# Reading a minibinder's interface with a fibronectin type-III domain

The surface this binder covers is a pair of neighbouring β-strands and the loop that joins them. The strands offer backbone groups for hydrogen bonding, along with a tyrosine and several leucines, while the loop carries an aspartate. The surface belongs to a fibronectin type-III domain-containing protein from Salmonidae, and the sequence shown may be just one domain of it.

Target: MFPLFLPDPSRLRNMHCFPKSSSSISCSWTFPDSQWDSYTVEVRQQDSWELVYALRLARDSTLLNLENLQPHRRYSVAVRVASAGLSSPAVEENVVTMIDRE

Starting minibinder, 63 residues: MVETKFKLDGVRITITSDKKYKPTFEKITEDGYTYLIAYLSDDDGDVYNVVVIRKRRDDDDDD

The two are predicted to dock like this:
């Protein structure tokens, strides 16, 4: 009988975030190599470390767009893969929205 | 792939996935914070996506 534990899910591959405008960002990723049930996403604004969004996304999600954000602000997006109550290490990217001249 | 679009507290959120989800909304106020929540369910009514915005209660408006 093998151990009755499960390894943590593998962290995401190919996660990429970019500013779409002065008020929007987009993040995308490919499906994990390991078993997974969902994603946990946290979006924070740099200056306050305030959590802007906490999201749990279905396993079939590959892209998240956020609009009506503040211009010229740094946001941190951290995504974990979740499976059977376990979570991967986060993959984190920082994104700065464009200046409000567009 | 299809898009699910909705607004929460004036922020427009788009999620791209194989299924389209229907949003329902809830507002909870607790311990000086307001939580604005969108639950995204599939055709069977199962909730797979949850989006939460936490705001500090902002009663700093004009008195």
């Amino acid at each position: 009988m093998f151990p009755l534990f499960l390894p943590d899910p593998s962290r995401l591959r190919n996660m990429h975030c970019f500013p779409k405008s002065s008020s929007s960002i987009s993040c995308s990723w490919t499906f994990p190599d390991s078993q997974w049930d969902s994603y946990t996403v946290e979006v924070r604004q740099q200056d306050s470390w305030e959590l802007v969004y906490a999201l749990r996304l279905a396993r079939d999600s590959t892209l998240l767009n956020l609009e009506n954000l503040q211009p010229h602000r740094r946001y941190s997006v951290a995504v974990r893969v979740a499976s059977a109550g376990l979570s991967s290490p986060a993959v984190e990217e920082n994104v700065v929205t464009m200046i409000d001249r567009e | 792939m299809v898009e699910t679009k909705f607004k929460l507290d004036g922020v427009r959120i788009t999620i791209t996935s194989d299924k389209k989800y229907k949003p329902t909304f809830e507002k909870i106020t607790e311990d000086g914070y307001t939580y604005l929540i969108a639950y995204l369910s599939d055709d069977d009514g199962d909730v797979y996506n949850v989006v939460v915005i936490r705001k500090r209660r902002d009663d700093d408006d004009d008195d």

At the outset, the binder's second strand pairs with the target backbone at Thr62, Leu63, Asn65 and Glu67, and its fifth strand pairs with target Ala54 and Arg56. Binder residues Ser17, Asp18, Lys19 and Tyr21 gather around target Asp60.

Every structure here is a prediction, and every verdict on binding is inferred from those structures, with nothing measured. In each round, a script mutates the running best and the variant is compared with it. Mutations always refer to the binder. Both chains have a residue of interest at positions 53 and 56, so watch which is meant.

## Round 1: positions 12, 21 and 49

Together, p.Arg12Val, p.Tyr21Phe and p.Asn49Tyr rank far worse, and the starting design stays. No reliable pose emerges, so only the old contacts offer clues. Phenylalanine lacks the hydroxyl available for Tyr21's hydrogen bond to target Asp60, and tyrosine is much bulkier than Asn49, which hydrogen-bonds to the backbone of target Ala58. Arg12 rests against target Glu67. Any of the three mutations could be responsible.

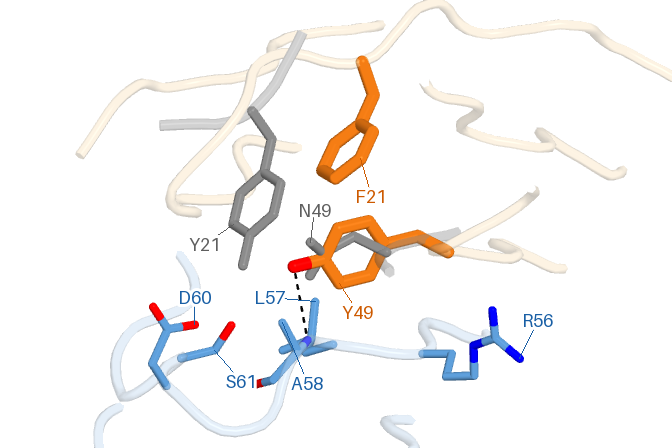
Binder p.Asn49Tyr and p.Tyr21Phe near target Leu57, Ala58 and Asp60, with old side chains gray, new ones orange and target residues blue. Only one of the repeated predictions is pictured each time, with dashes for its possible hydrogen bonds; the discussion ignores those that don't recur across predictions.

## Round 2: position 53

With p.Ile53Tyr, the modelled interface improves, and this variant becomes the running best. The isoleucine packs against target Tyr53. The new tyrosine keeps that contact and also reaches target Val52, probably because a broad aromatic ring covers more of the strand.

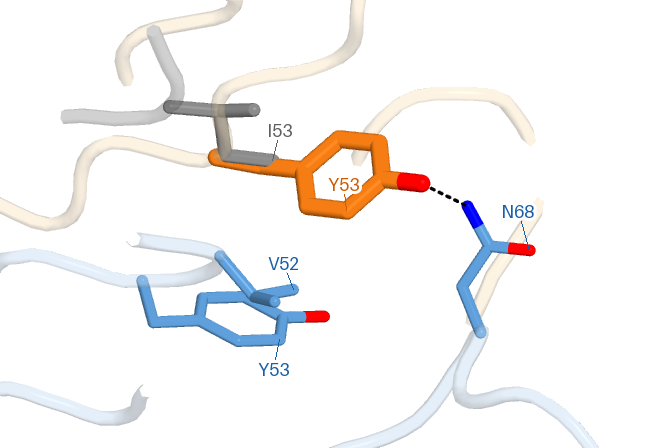
Binder p.Ile53Tyr beside target Val52, Tyr53 and Asn68.

## Round 3: positions 11, 33 and 49

The combination of p.Val11Ser, p.Tyr33Ala and p.Asn49Asp is predicted to bind far worse and is dropped. The model cannot place it with confidence. Beforehand, Val11 only grazes target Glu67 and Asn68, and Tyr33 has no consistent contact. Aspartate cannot donate Asn49's hydrogen bond to target Ala58, though losing the ring at 33 might also unsettle the binder's fold.

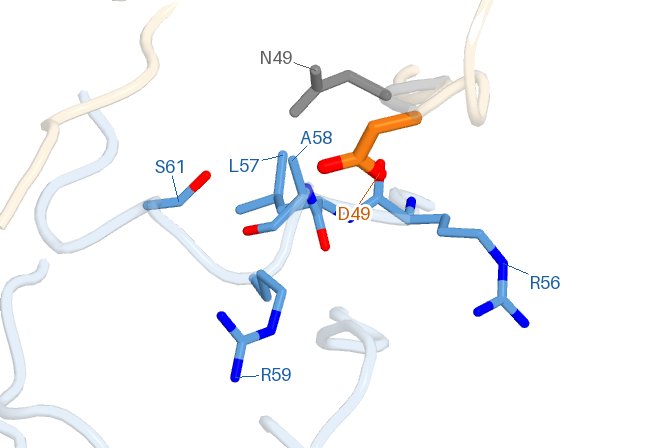
Binder p.Asn49Asp, overlaid on the earlier design's pose, near target Leu57, Ala58 and Arg59.

## Round 4: positions 12, 13 and 21

A variant carrying p.Arg12Val, p.Ile13Leu and p.Tyr21Met ranks far worse and is set aside. Its pose is uncertain. In the running best, Arg12 just brushes target Glu67, Ile13 lies against target Tyr53, and Tyr21 touches target Ala58 while hydrogen-bonding to Asp60. Methionine cannot replace that bond, but two mutations in the pairing strand cloud the picture.

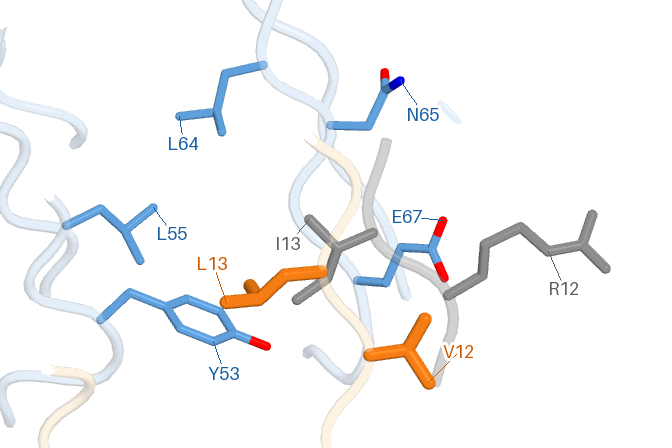
Binder p.Ile13Leu and p.Arg12Val near target Tyr53, Leu64 and Glu67.

## Round 5: positions 15, 16 and 21

After p.Ile15Arg, p.Thr16Leu and p.Tyr21Leu, the modelled interface deteriorates sharply, so none is kept. No dependable pose remains. Arginine brings a charge to where Ile15 meets target Leu57, leucine replaces a strand-favoring threonine paired with target Thr62 and Leu63, and the hydroxyl at 21 is gone again. Each is a plausible cost.

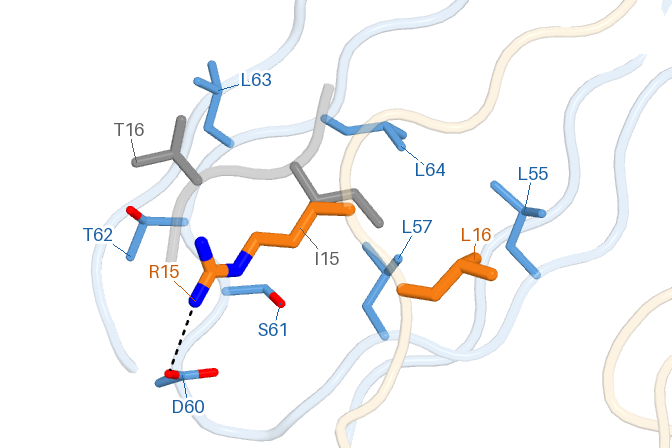
Binder p.Ile15Arg and p.Thr16Leu among target Leu57, Thr62 and Leu63.

## Round 6: positions 9, 15 and 18

Combining p.Asp9Glu, p.Ile15Tyr and p.Asp18Glu gives a far worse rank, leaving the running best in place. The variant has no trustworthy pose. Both acidic swaps preserve charge: Asp9 has no regular target partner, and Asp18 sits by target Asp60. The more drastic change is at 15, where a ring may not fit against target Leu57, although this round cannot isolate it.

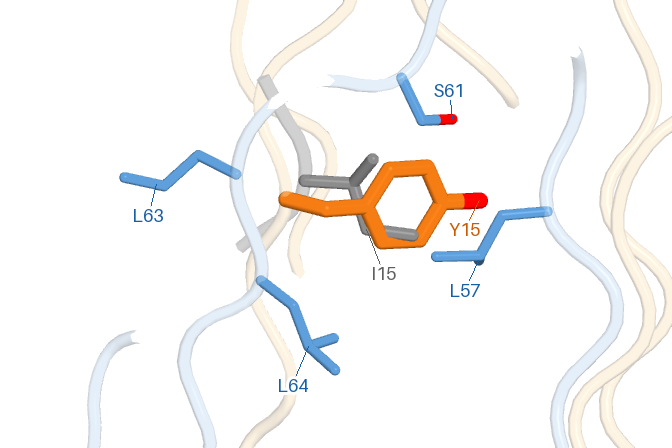
Binder p.Ile15Tyr near target Leu57, Leu63 and Leu64.

## Round 7: position 49

On its own, p.Asn49Ala is predicted to bind far worse and is not adopted. Asn49 packs against target Leu57 and Ala58 and hydrogen-bonds to the latter's backbone. Alanine is shorter and has no amide, and the model no longer settles on a pose. In this design, the asparagine appears to help anchor the fifth strand.

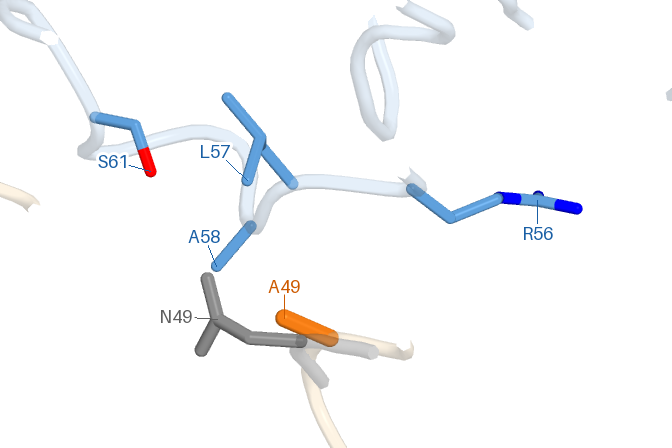
Binder p.Asn49Ala beside target Arg56, Leu57 and Ala58.

## Round 8: positions 9, 48 and 49

The trio p.Asp9Gly, p.Tyr48Pro and p.Asn49Ala ranks far better, and all three enter the running best. Where Asp9 has no lasting contact, Gly9 forms a backbone hydrogen bond to target Tyr53, and binder Leu8 now packs against that residue too. Pro48 keeps the old tyrosine's contact with target Ala58. Ala49 still touches target Leu57, but loses the asparagine's hold on Ala58.

The same alanine that is so costly alone is accommodated here, so its neighbours in the design matter. Glycine may let one loop bend toward the target, while proline may stiffen the approach to the fifth strand. Their contributions cannot be separated.

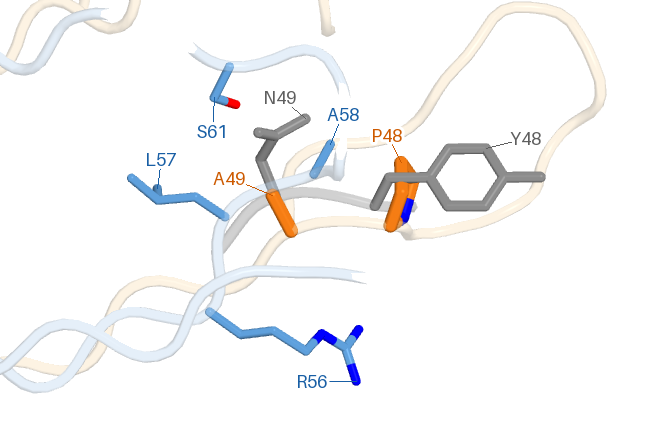
Binder p.Asn49Ala and p.Tyr48Pro near target Arg56, Leu57 and Ala58.

## Round 9: position 47

The rank holds about level with p.Val47Ile, so valine stays. Val47 makes a backbone hydrogen bond to target Arg56, whereas Ile47 has no persistent contact. That loop bond seems to contribute little.

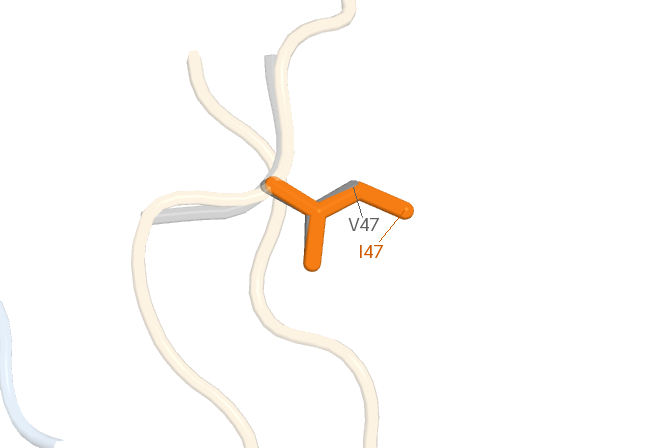
Binder p.Val47Ile, with no target residue close enough to draw.

## Round 10: position 14

The modelled interface deteriorates with p.Thr14Leu, and threonine is retained. Leucine preserves the backbone pairing with target Asn65 and adds packing against it, while binder Pro48 gains a backbone hydrogen bond to target Arg56. These contacts do not explain the decline. Threonine's β-branched shape may simply suit the strand better.

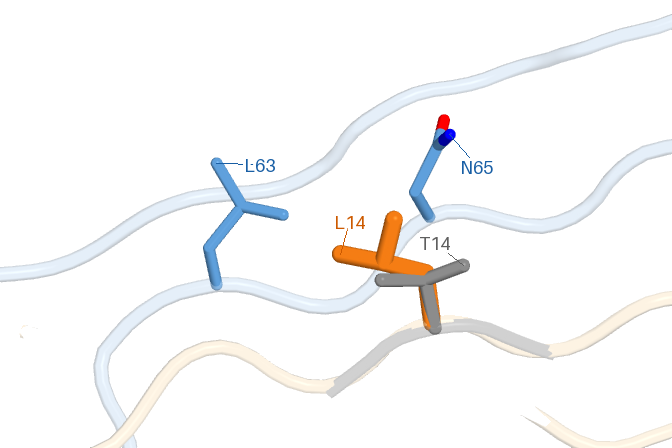
Binder p.Thr14Leu beside target Leu63 and Asn65.

## Round 11: positions 8, 12 and 56

With p.Leu8His, p.Arg12Glu and p.Arg56Glu, predicted binding is far worse, and the variant is discarded. It cannot be positioned reliably. In the running best, Leu8 packs against and hydrogen-bonds to target Tyr53, while binder Arg12 and Arg56 touch target Glu67 and Glu50, respectively. Both charge reversals would put acid beside acid, and histidine makes a hydrophobic contact more polar. The blame may be shared.

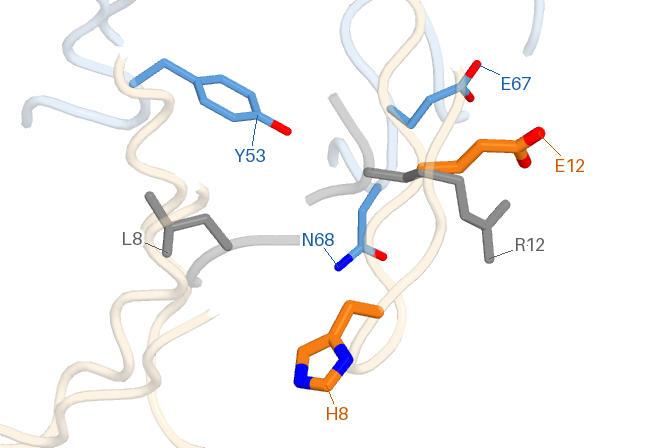
Binder p.Arg12Glu and p.Leu8His near target Tyr53, Glu67 and Asn68.

## Round 12: position 5

Next comes p.Lys5Thr, which ranks about the same and is not carried forward. Neither side chain makes a sustained contact with the target, consistent with a first-strand position outside the interface.

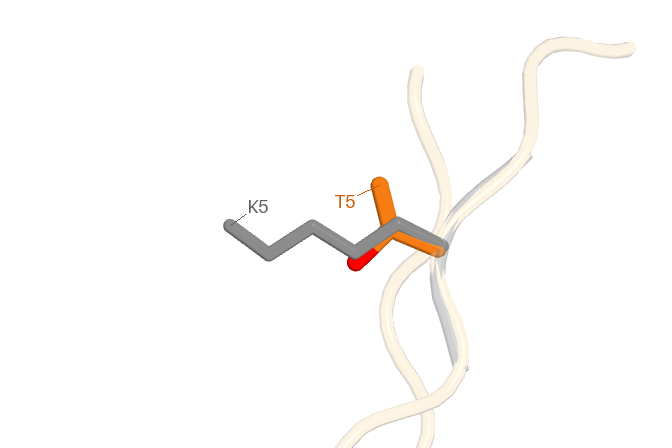
Binder p.Lys5Thr, with no target residue within drawing range.

## Round 13: position 53

The single mutation p.Tyr53Leu ranks worse, so the tyrosine remains. In the running best, binder Tyr53 spans target Leu51 and Tyr53, but leucine reaches only the latter. Binder Gly9 also loses its hydrogen bond to target Tyr53, though Gly10 gains one to target Asn68. As with the original isoleucine, an aliphatic side chain seems to cover this patch less well than a ring.

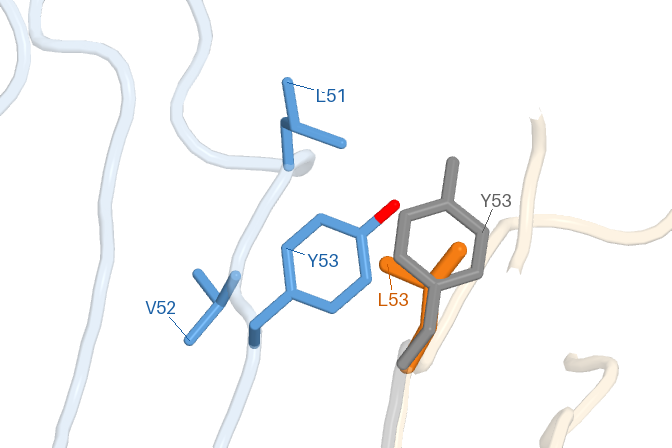
Binder p.Tyr53Leu facing target Leu51, Val52 and Tyr53.

## Round 14: position 55

Predicted binding is essentially unchanged by p.Lys55Arg, and lysine stays. The swap keeps a positive charge on the fifth strand, and neither residue engages the target consistently.

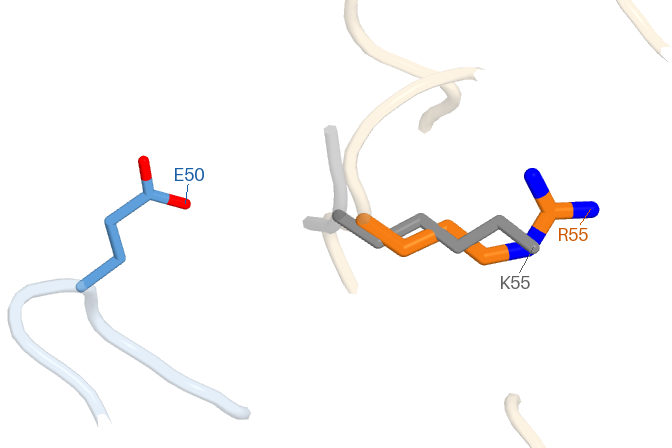
Binder p.Lys55Arg with target Glu50.

## Round 15: positions 11, 13 and 53

Introducing p.Val11Ile, p.Ile13Arg and p.Tyr53Leu yields a far worse rank, and all are left behind. No convincing pose is found. In the running best, Val11 and Ile13 both pack against target Tyr53 and Leu66, with Val11 also reaching Leu69. Leucine at 53 already carries a penalty alone. A charge in this hydrophobic cluster plausibly adds to it, though crowding at 11 cannot be excluded.

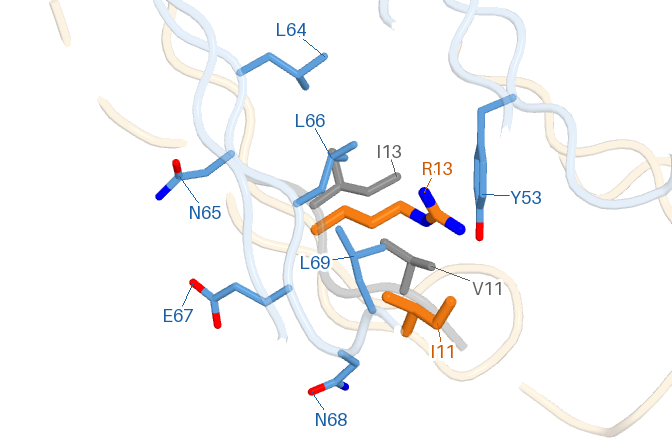
Binder p.Ile13Arg and p.Val11Ile, overlaid on the earlier design's pose, near target Tyr53, Leu66 and Leu69.

## Round 16: position 19

For p.Lys19Arg, the modelled interface is about as good as before, and the running best stands. Both residues make a backbone hydrogen bond to target Asp60, an interaction that a like-for-like side-chain swap would be expected to preserve.

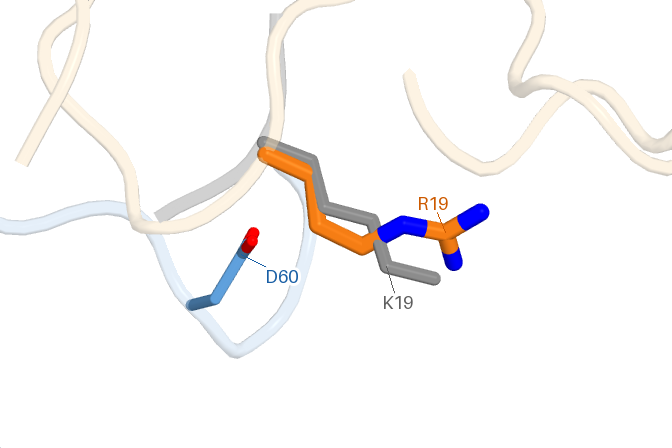
Binder p.Lys19Arg beside target Asp60.

## Round 17: positions 18, 53 and 55

Taken together, p.Asp18Glu, p.Tyr53Phe and p.Lys55Tyr rank about level and are not adopted. Glu18 keeps the backbone bonds to target Asp60, along with the nearby like charge, and adds contact with target Phe31. Binder Ser17 picks up target Ser61, while position 55 still has no regular partner. Phe53 covers target Leu51 and Tyr53 as tyrosine does, suggesting that the ring matters more than its hydroxyl.

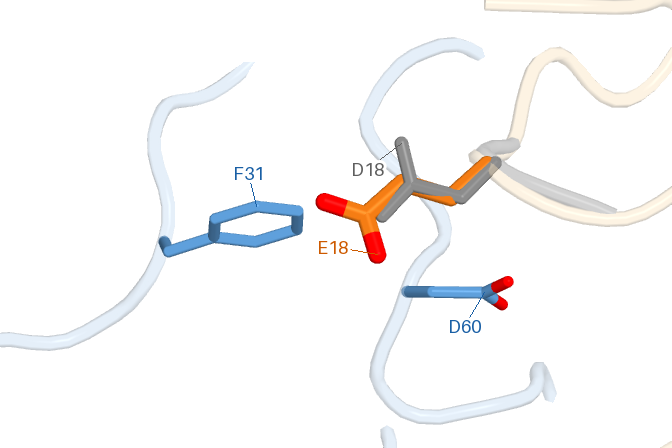
Binder p.Asp18Glu near target Phe31 and Asp60.

## Round 18: position 12

With p.Arg12Tyr, the rank hardly moves, so arginine is kept. Backbone pairing with target Glu67 survives, packing shifts from Glu67 to Asn68, and binder Gly10 gains a backbone hydrogen bond to target Asn68. A positive charge here appears dispensable.

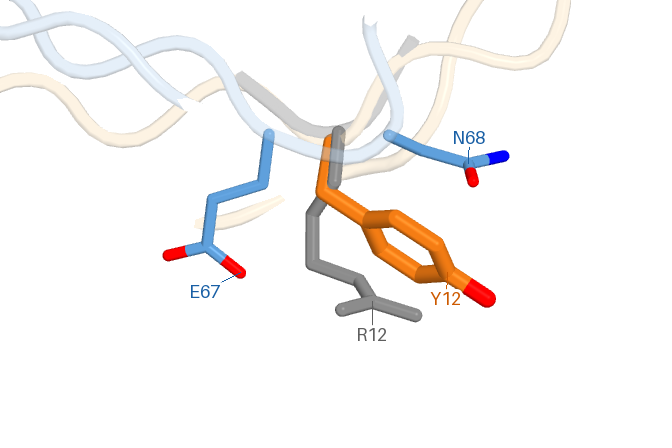
Binder p.Arg12Tyr beside target Glu67 and Asn68.

## What this target wants from a binder

The overall best is the round 8 design, carrying p.Asp9Gly, p.Tyr48Pro, p.Asn49Ala and p.Ile53Tyr. It ranks far better than the start, and its interface is predicted with confidence.

Final design: MVETKFKLGGVRITITSDKKYKPTFEKITEDGYTYLIAYLSDDDGDVPAVVVYRKRRDDDDDD

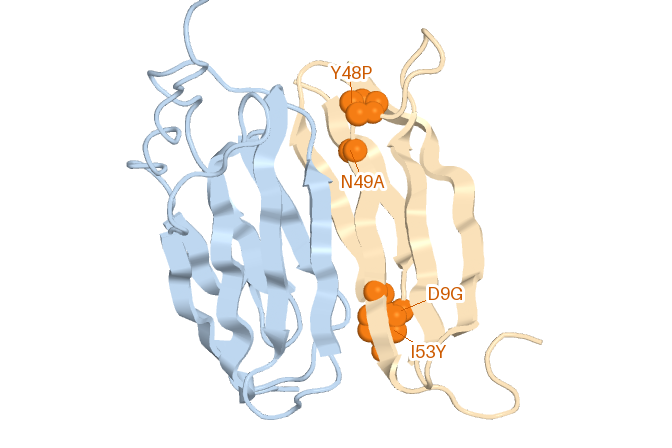
The whole final complex, with the target pale blue, the binder pale orange and side chains that differ from the start as orange spheres.

The predictions favor backbone pairing on both sides of the site: binder positions 12, 14 and 16 along target Thr62 to Glu67, and binder Val50 and Val52 along target Arg56 and Ala54. Threonine is preferred to leucine at 14.

They also favor hydrophobic cover around target Tyr53, supplied by binder Leu8, Val11, Ile13 and an aromatic ring at 53. Near target Leu57 and Ala58, the best model uses Ile15, Pro48 and Ala49, but that alanine is favored only in company with Gly9 and Pro48. Binder Tyr21 supplies a hydrogen bond to target Asp60 and looks worth keeping, although it is never changed alone.

Positions 5, 19, 47 and 55 tolerate the swaps tried, and 12 accepts tyrosine. The models argue against aliphatic residues at 53 and against removing Asn49 by itself. More tentatively, since the evidence comes from combined mutations, they disfavor arginine at 13 or 15, a bulky ring at 15, and acidic side chains facing target Glu50 and Glu67.